Substitutions in a nanobody designed against TsaB

The target is bacterial TsaB, the tRNA (adenosine(37)-N6)-threonylcarbamoyltransferase complex dimerization subunit type 1.

Target sequence: MILTIRTDKPESEIGLFDSHTKVAYQSWYAHRQLAETIHHRISIILEDNNKTLGDISGIVVYKGPGSFTGLRIGMSVANALAYSMDVPIVAQSGADWTGKGIDALQNGQNENSITPEYGSAANITKPRK

Starting nanobody (VHH), numbered sequentially rather than by an antibody scheme: EVQLQASGGGLVQAGGSLRLSCAASRSLSSKYVRGWYRQAPGKQRELVASILRSGRKYYPDSVKGRFAISRDNAENTVYLQMNSLKPEDTAVYYCNTFRSSEPEFWGQGTQVTVSS

Predicted complex (target, then binder):
Amino acid sequence: MILTIRTDKPESEIGLFDSHTKVAYQSWYAHRQLAETIHHRISIILEDNNKTLGDISGIVVYKGPGSFTGLRIGMSVANALAYSMDVPIVAQSGADWTGKGIDALQNGQNENSITPEYGSAANITKPRK
Amino acid sequence: EVQLQASGGGLVQAGGSLRLSCAASRSLSSKYVRGWYRQAPGKQRELVASILRSGRKYYPDSVKGRFAISRDNAENTVYLQMNSLKPEDTAVYYCNTFRSSEPEFWGQGTQVTVSS
């Protein structure tokens, strides 16, 4: 199973994919509680589909553009999961980010650690140092 | 149509206890009632307790050890036991339900007011 994570907006998304087939999906208004809720949401989507963390073989993360704080939290969670489960992780952007990410994982790509992509100051909250 | 009714709120002195109830409509199994949230005036709604279908529970640090979530499938109800209440716990408390790939539904909240 591939886990997908997107946290560029106050409404966050996660999905479970079997290759290119979406098996499950959740979105929720996470806002200032993203760090607290995302682990809980991942646990729910896995349990509802009779899966465990051990069933995850790779992670796709939405890279941005979007909220720097939200993207950083989502990427931190994804990086920690990829490390602890010893699975590949890739980051993608654009409308077909999940499909592109799954293709990258199937081609053996692994970015090991993801950092956010941010836009101009007029369009996006500036990163914090 | 899914409906959730949160009840059991009220006014309580600091250090006191309350038990909230979340009754699910007949169209919803209580195992899909996912948790309790609260919203204080001027603040964002925040998770305070959750329970998985398996019965595994989660609490944020702000309430851990003071709040306890439980499920009674026979009564189609999820409970929140709140102990050692503080004025900071003053909020409207909500329960929610969702299934994977479906939107969240929220019940009407119940007011909890903790006086010093």

All structures and binding effects described here are computed rather than measured, and may be mistaken.

The first trial makes L52→Y, S100→V, S101→D and E104→R in the binder. Originally, L52 rests against target S43, I44 and E47, S100 hydrogen-bonds to target Q26 and D48, S101 bonds to the backbone of target Y25, and E104 forms a salt bridge with target R41. Predicted affinity decreases sharply, and the starting design remains the incumbent. The variant has no reliable pose, but placing an arginine opposite target R41 could turn attraction into repulsion.

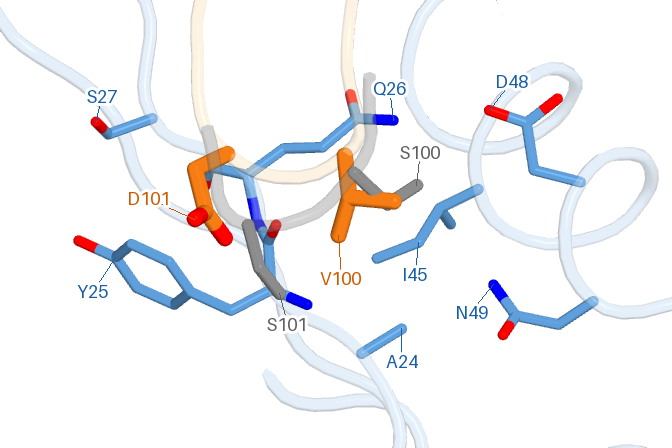
S100→V and S101→D overlaid on the incumbent's pose, with old side chains gray, new ones orange and target residues, including Y25, Q26 and D48, blue. Dashes in these pictures mark polar contacts in a single prediction; the discussion ignores those that don't recur across predictions.

The second trial combines S50→A, S54→A, F98→W and S100→R. Binder S50 grazes target H40, S54 hydrogen-bonds to target E47, F98 lies against target Q26, R41 and I44, and S100 bonds to target Q26 and D48. The variant is predicted to bind much worse. Its contacts are uncertain, though alanine lacks serine's hydroxyl and the larger residues may crowd CDR3.

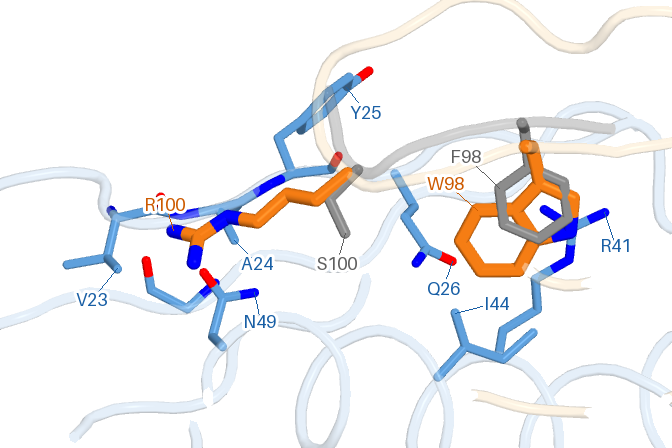
S100→R and F98→W overlaid on the incumbent's pose, near target Q26, R41 and I44.

In the third trial, Y58→N, S101→P and E104→I alter binder residues that respectively brush target E36, bond to target Y25 and pair with target R41. The set is predicted to be very harmful. No dependable pose emerges, but proline has no backbone NH to donate and isoleucine cannot form a salt bridge, and either could matter.

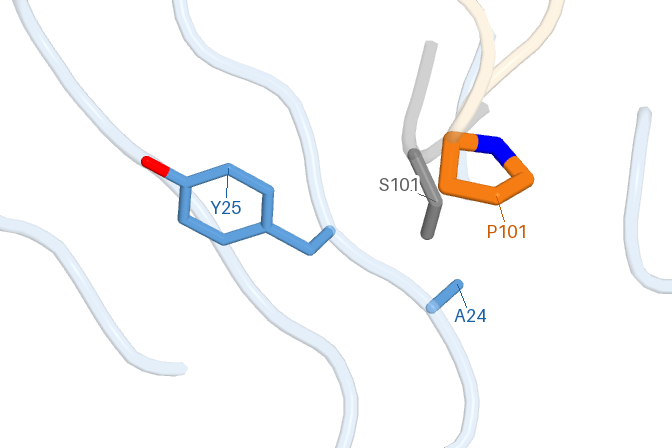
S101→P overlaid on the incumbent's pose, beside target A24 and Y25.

The fourth trial introduces L52→N, R53→Q and N96→S. Binder L52 sits on the target helix around I44, R53 bonds through its backbone to target E47 and pairs with target D48, and N96 just reaches target R41. Predicted affinity falls steeply, and the new contacts are unresolved. A polar asparagine may be a poor replacement for leucine's nonpolar packing, although its effect is not isolated.

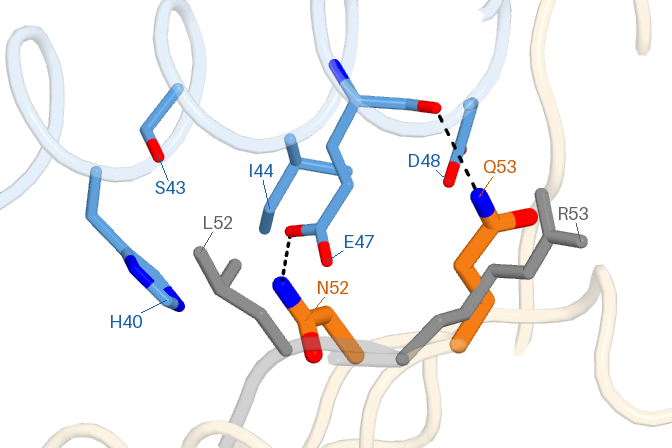
L52→N and R53→Q with target S43, I44, E47 and D48.

The fifth trial makes S54→D, Y58→F, S100→D and S101→A. Between them, these binder serines hydrogen-bond to target E47, Q26, D48 and Y25, while Y58 skims target E36. This design is predicted to bind worse and cannot be placed with confidence. The added aspartates would lie near target E47 and D48, so charge repulsion is a plausible cause.

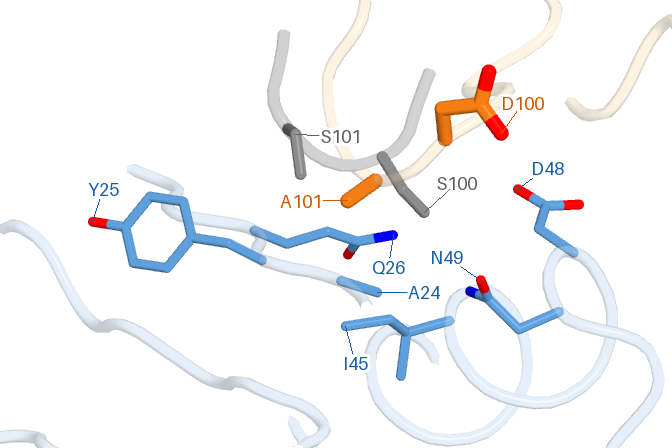
S100→D and S101→A with target Y25, Q26 and D48.

The sixth trial makes only L52→I, at the CDR2 position that lies against target S43, I44 and E47. The substitution is predicted to be harmful, and leaves no trustworthy pose. Isoleucine matches leucine in size but branches closer to the backbone, which suggests that this site needs a particular shape as well as a nonpolar side chain.

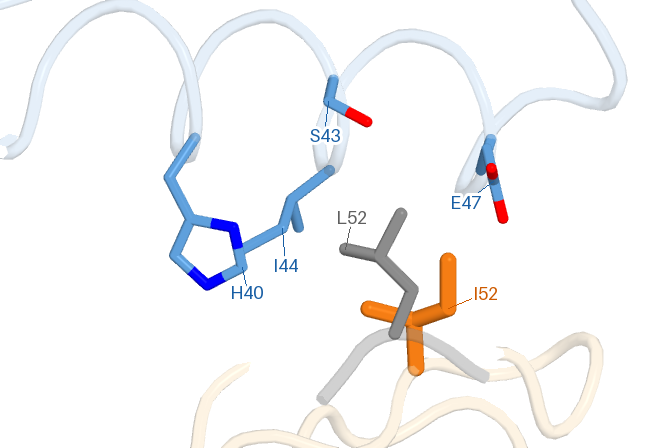
L52→I with target H40, S43, I44 and E47.

The seventh trial makes S100→T in CDR3, where the serine hydrogen-bonds to target Q26 and D48. Predicted affinity is essentially unchanged, and the substitution is not adopted. Threonine keeps the bond to target D48 and adds packing against target A24 and I45, perhaps offsetting the lost bond to Q26.

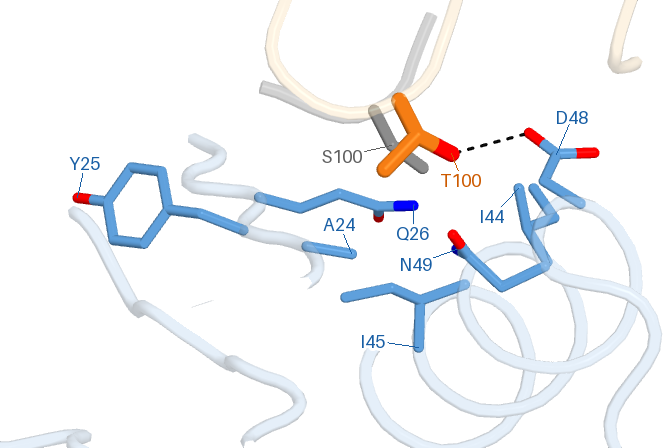
S100→T with target A24, Q26, I45 and D48.

The eighth trial joins R53→P, Y58→F, F98→V and S100→T. In the incumbent, R53 engages target E47 and D48, Y58 lightly contacts target E36, F98 covers target Q26, R41 and I44, and S100 bonds to target Q26 and D48. The variant is predicted to bind better and becomes the incumbent, with all four substitutions carried forward.

Binder F58 now lies against target H40 and S43, V98 retains the contact with target I44, T100 holds target D48 through backbone and side chain, and P53 only grazes target E47. Elsewhere, binder V33 meets target I44, R56 bonds to target S43, and R99 takes over from R34 and R53 in pairing with target D48. The backbone bonds from binder L47 to target Q33 and from binder S101 to target Y25 are lost. The gain may reflect a reseating along the target helix, and no single substitution can be credited.

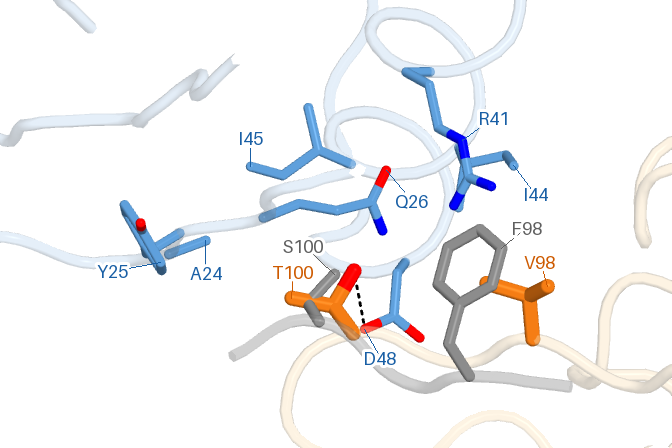
S100→T and F98→V with target Q26, R41, I44 and D48.

The ninth trial applies S54→N, R56→S and V98→N to binder residues that respectively bond to target E47, bond to target S43 and rest on target I44. Predicted affinity decreases greatly. Without a reliable pose the cause is conjectural, but serine may be too short to reach target S43, and asparagine is a poor match for nonpolar I44.

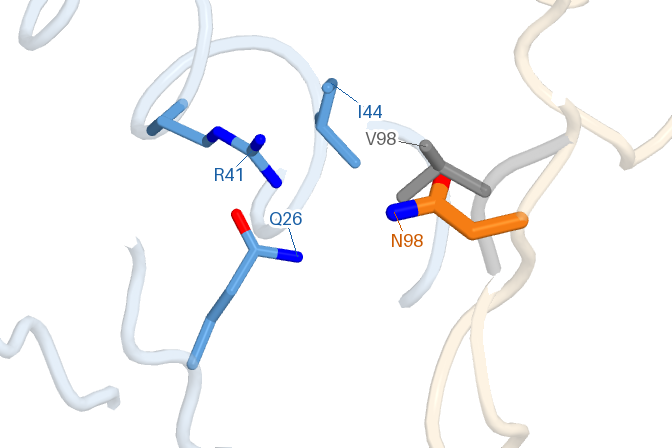
V98→N overlaid on the incumbent's pose, near target Q26, R41 and I44.

The tenth trial comprises V33→I, S54→R, R56→H and E104→D. Binder V33 contacts target I44, S54 and R56 hydrogen-bond to target E47 and S43, and E104 pairs with target R41. Together the substitutions are predicted to be strongly harmful, and the pose is indeterminate. Fit may be at issue, since binder positions 33 and 54 gain bulk while 56 and 104 lose reach.

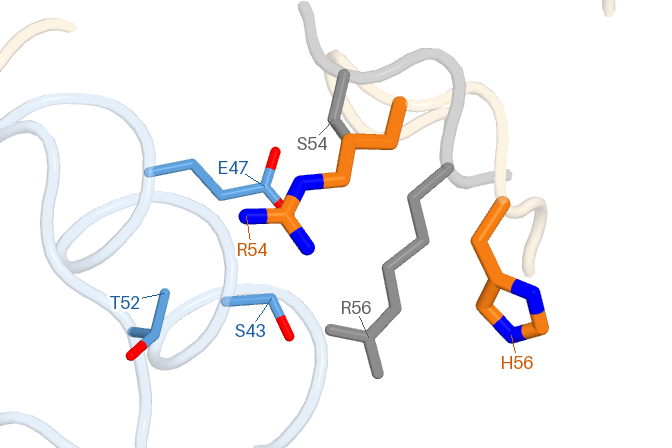
S54→R and R56→H with target S43 and E47.

The eleventh trial makes V33→T alone, at the CDR1 residue resting on target I44. Predicted affinity increases greatly, and this design becomes the incumbent. Threonine rests on the same target residue, so that contact does not explain the gain. It keeps valine's branched shape while exchanging a methyl for a hydroxyl, which might suit the partly polar surroundings near target H40.

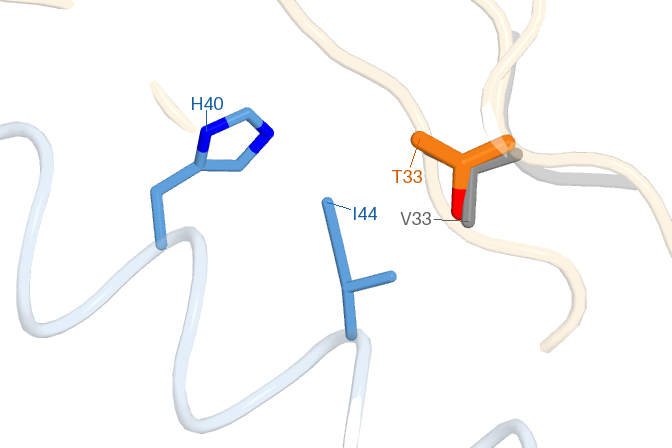
V33→T with target H40 and I44.

In the twelfth trial, the substitutions are S54→K, R99→V and S101→V. Binder S54 bonds to target E47, R99 forms a salt bridge with target D48, and S101 has only marginal contact with target Y25. The result is predicted to bind far worse, with no clear placement. Valine cannot keep the salt bridge, and lysine, despite complementing the charge of target E47, may be too long to replace serine's close hydrogen bond.

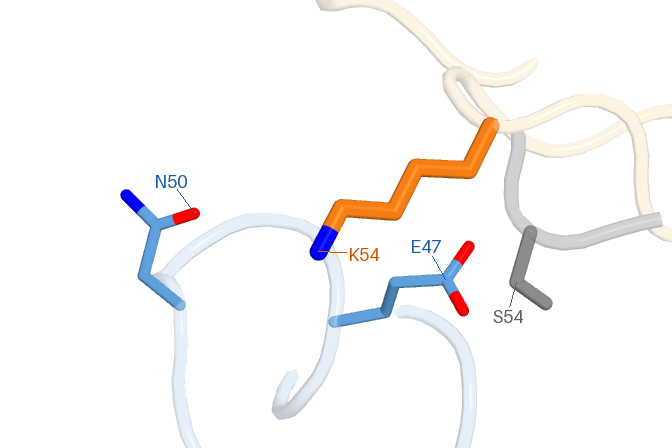
S54→K with target E47 and N50.

The thirteenth trial makes S54→G, F58→L and R99→L. In the incumbent, F58 spreads across target H39, H40 and S43, while S54 and R99 engage target E47 and D48. A large decrease in predicted affinity follows. The new contacts are unknown, but the set removes a hydroxyl, an aromatic ring and a positive charge, any of which could help hold the helix.

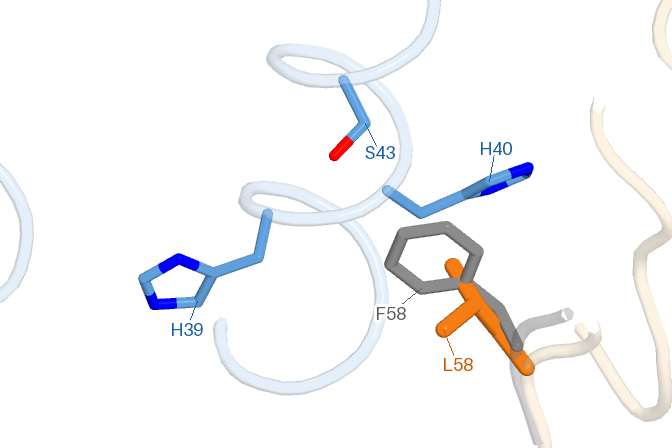
F58→L with target H39, H40 and S43.

The fourteenth trial changes CDR2 with S50→I, P53→G and S54→G. By now binder S50 both touches and hydrogen-bonds to target H40, while P53 brushes target E47 and S54 bonds to it. The combination is predicted to be very harmful and yields no credible pose. The serine hydroxyls are lost, and adjacent glycines may leave the loop too flexible.

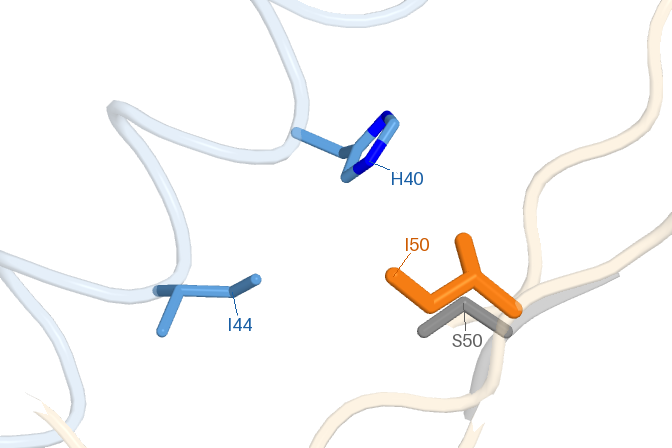
S50→I with target H40 and I44.

The fifteenth trial brings together K31→N, T33→M, F58→L and R99→Y. Binder K31 just reaches target D48, T33 sits on target I44, F58 covers target H39, H40 and S43, and R99 pairs with target D48. This variant is predicted to bind much worse. Its geometry is uncertain, but it again gives up the ring and the salt bridge, and methionine may overfill the space that threonine occupies.

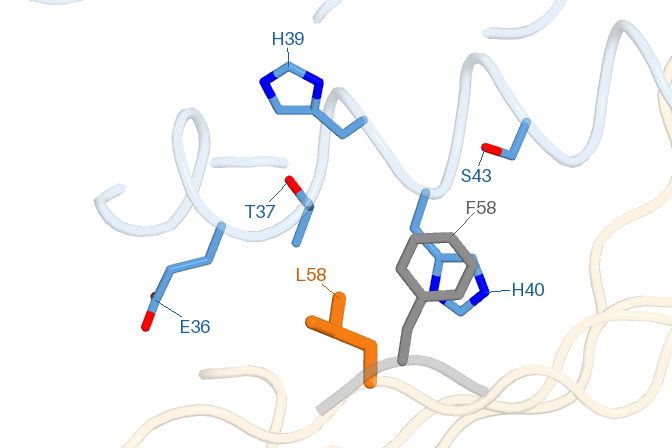
F58→L with target E36, T37, H39, H40 and S43.

The sixteenth trial makes S54→Y, R56→H and T100→V. Binder S54 and R56 bond to target E47 and S43, and T100 lies against target I45 and D48 while hydrogen-bonding to the latter. Predicted affinity drops sharply, leaving the interface undefined. Valine copies threonine's shape without its hydroxyl, which may cost a bond to target D48, though the CDR2 substitutions could equally be responsible.

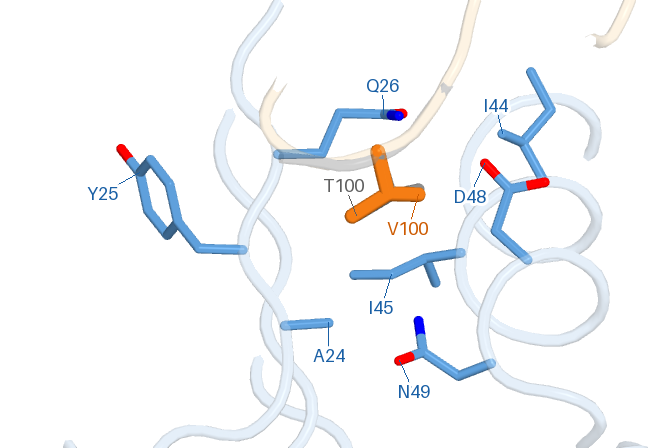
T100→V with target Q26, I45 and D48.

The seventeenth trial combines L28→I, R56→K and S101→G. Binder L28 has no persistent target contact, R56 hydrogen-bonds to target S43, and S101 skims target Y25. The set is predicted to be helpful, and all three substitutions enter the incumbent. K56 keeps the bond to target S43, I28 still lacks a steady contact, G101 remains marginal, and binder T100 gains a hydrogen bond to target Q26. Glycine may let its neighbour settle into that bond, but the individual contributions cannot be separated.

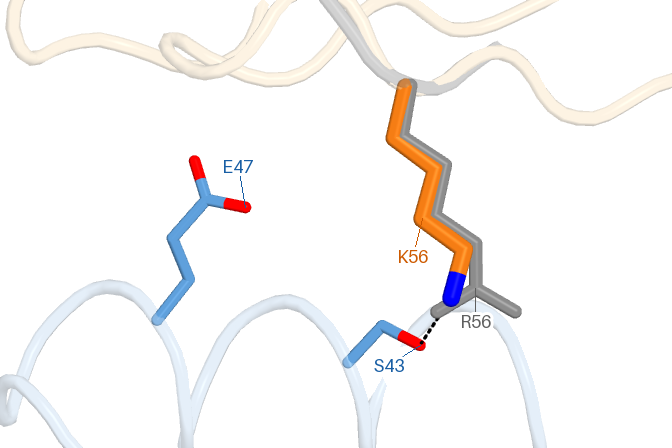
R56→K with target S43 and E47.

This incumbent is the best design overall and is predicted to bind far better than the starting nanobody. It carries L28→I, V33→T, R53→P, R56→K, Y58→F, F98→V, S100→T and S101→G, and its interface is modelled with confidence.

Final sequence: EVQLQASGGGLVQAGGSLRLSCAASRSISSKYTRGWYRQAPGKQRELVASILPSGKKFYPDSVKGRFAISRDNAENTVYLQMNSLKPEDTAVYYCNTVRTGEPEFWGQGTQVTVSS

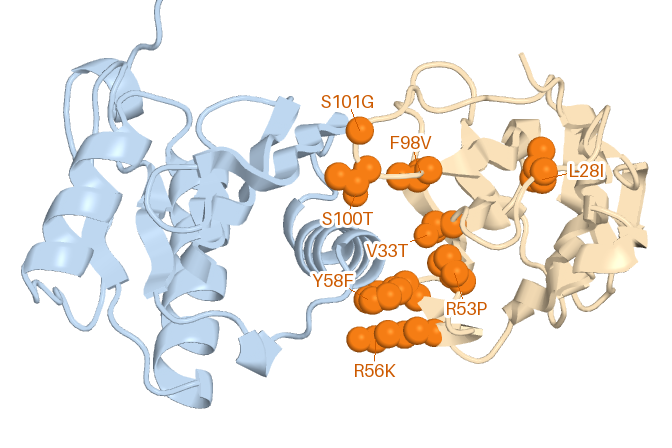
The final complex, with the target pale blue, the binder pale orange and side chains that differ from the start as orange spheres.

The predictions favor a binder that fits closely along the target helix from T37 to D48. Around target I44, they favor compact side chains at binder positions 33 and 98, here threonine and valine, together with leucine at 52. Positions 33 and 52 offer the most direct evidence, since threonine outperforms valine and leucine outperforms isoleucine in single substitutions. A phenylalanine at binder position 58 covers target H39, H40 and S43. The framework extends this surface, with L47 against target T37 and H40, its backbone again bonded to target Q33, and Q44 against target Y29 and H31.

Around this packing, the favored design supplies matched polar partners: small hydroxyl-bearing residues at binder positions 50, 54 and 100 for target H40, E47 and D48 respectively, and a long basic donor at 56 for target S43. Binder R99 and E104 complement the charges of target D48 and R41. The predictions argue against reshaping binder L52, adding acidic residues opposite target E47 and D48, enlarging the compact positions, or removing these hydroxyls and salt bridges. Every variant that replaces binder S54 is predicted to bind worse, but each carries other substitutions, so that preference, like most of the polar ones, remains an inference.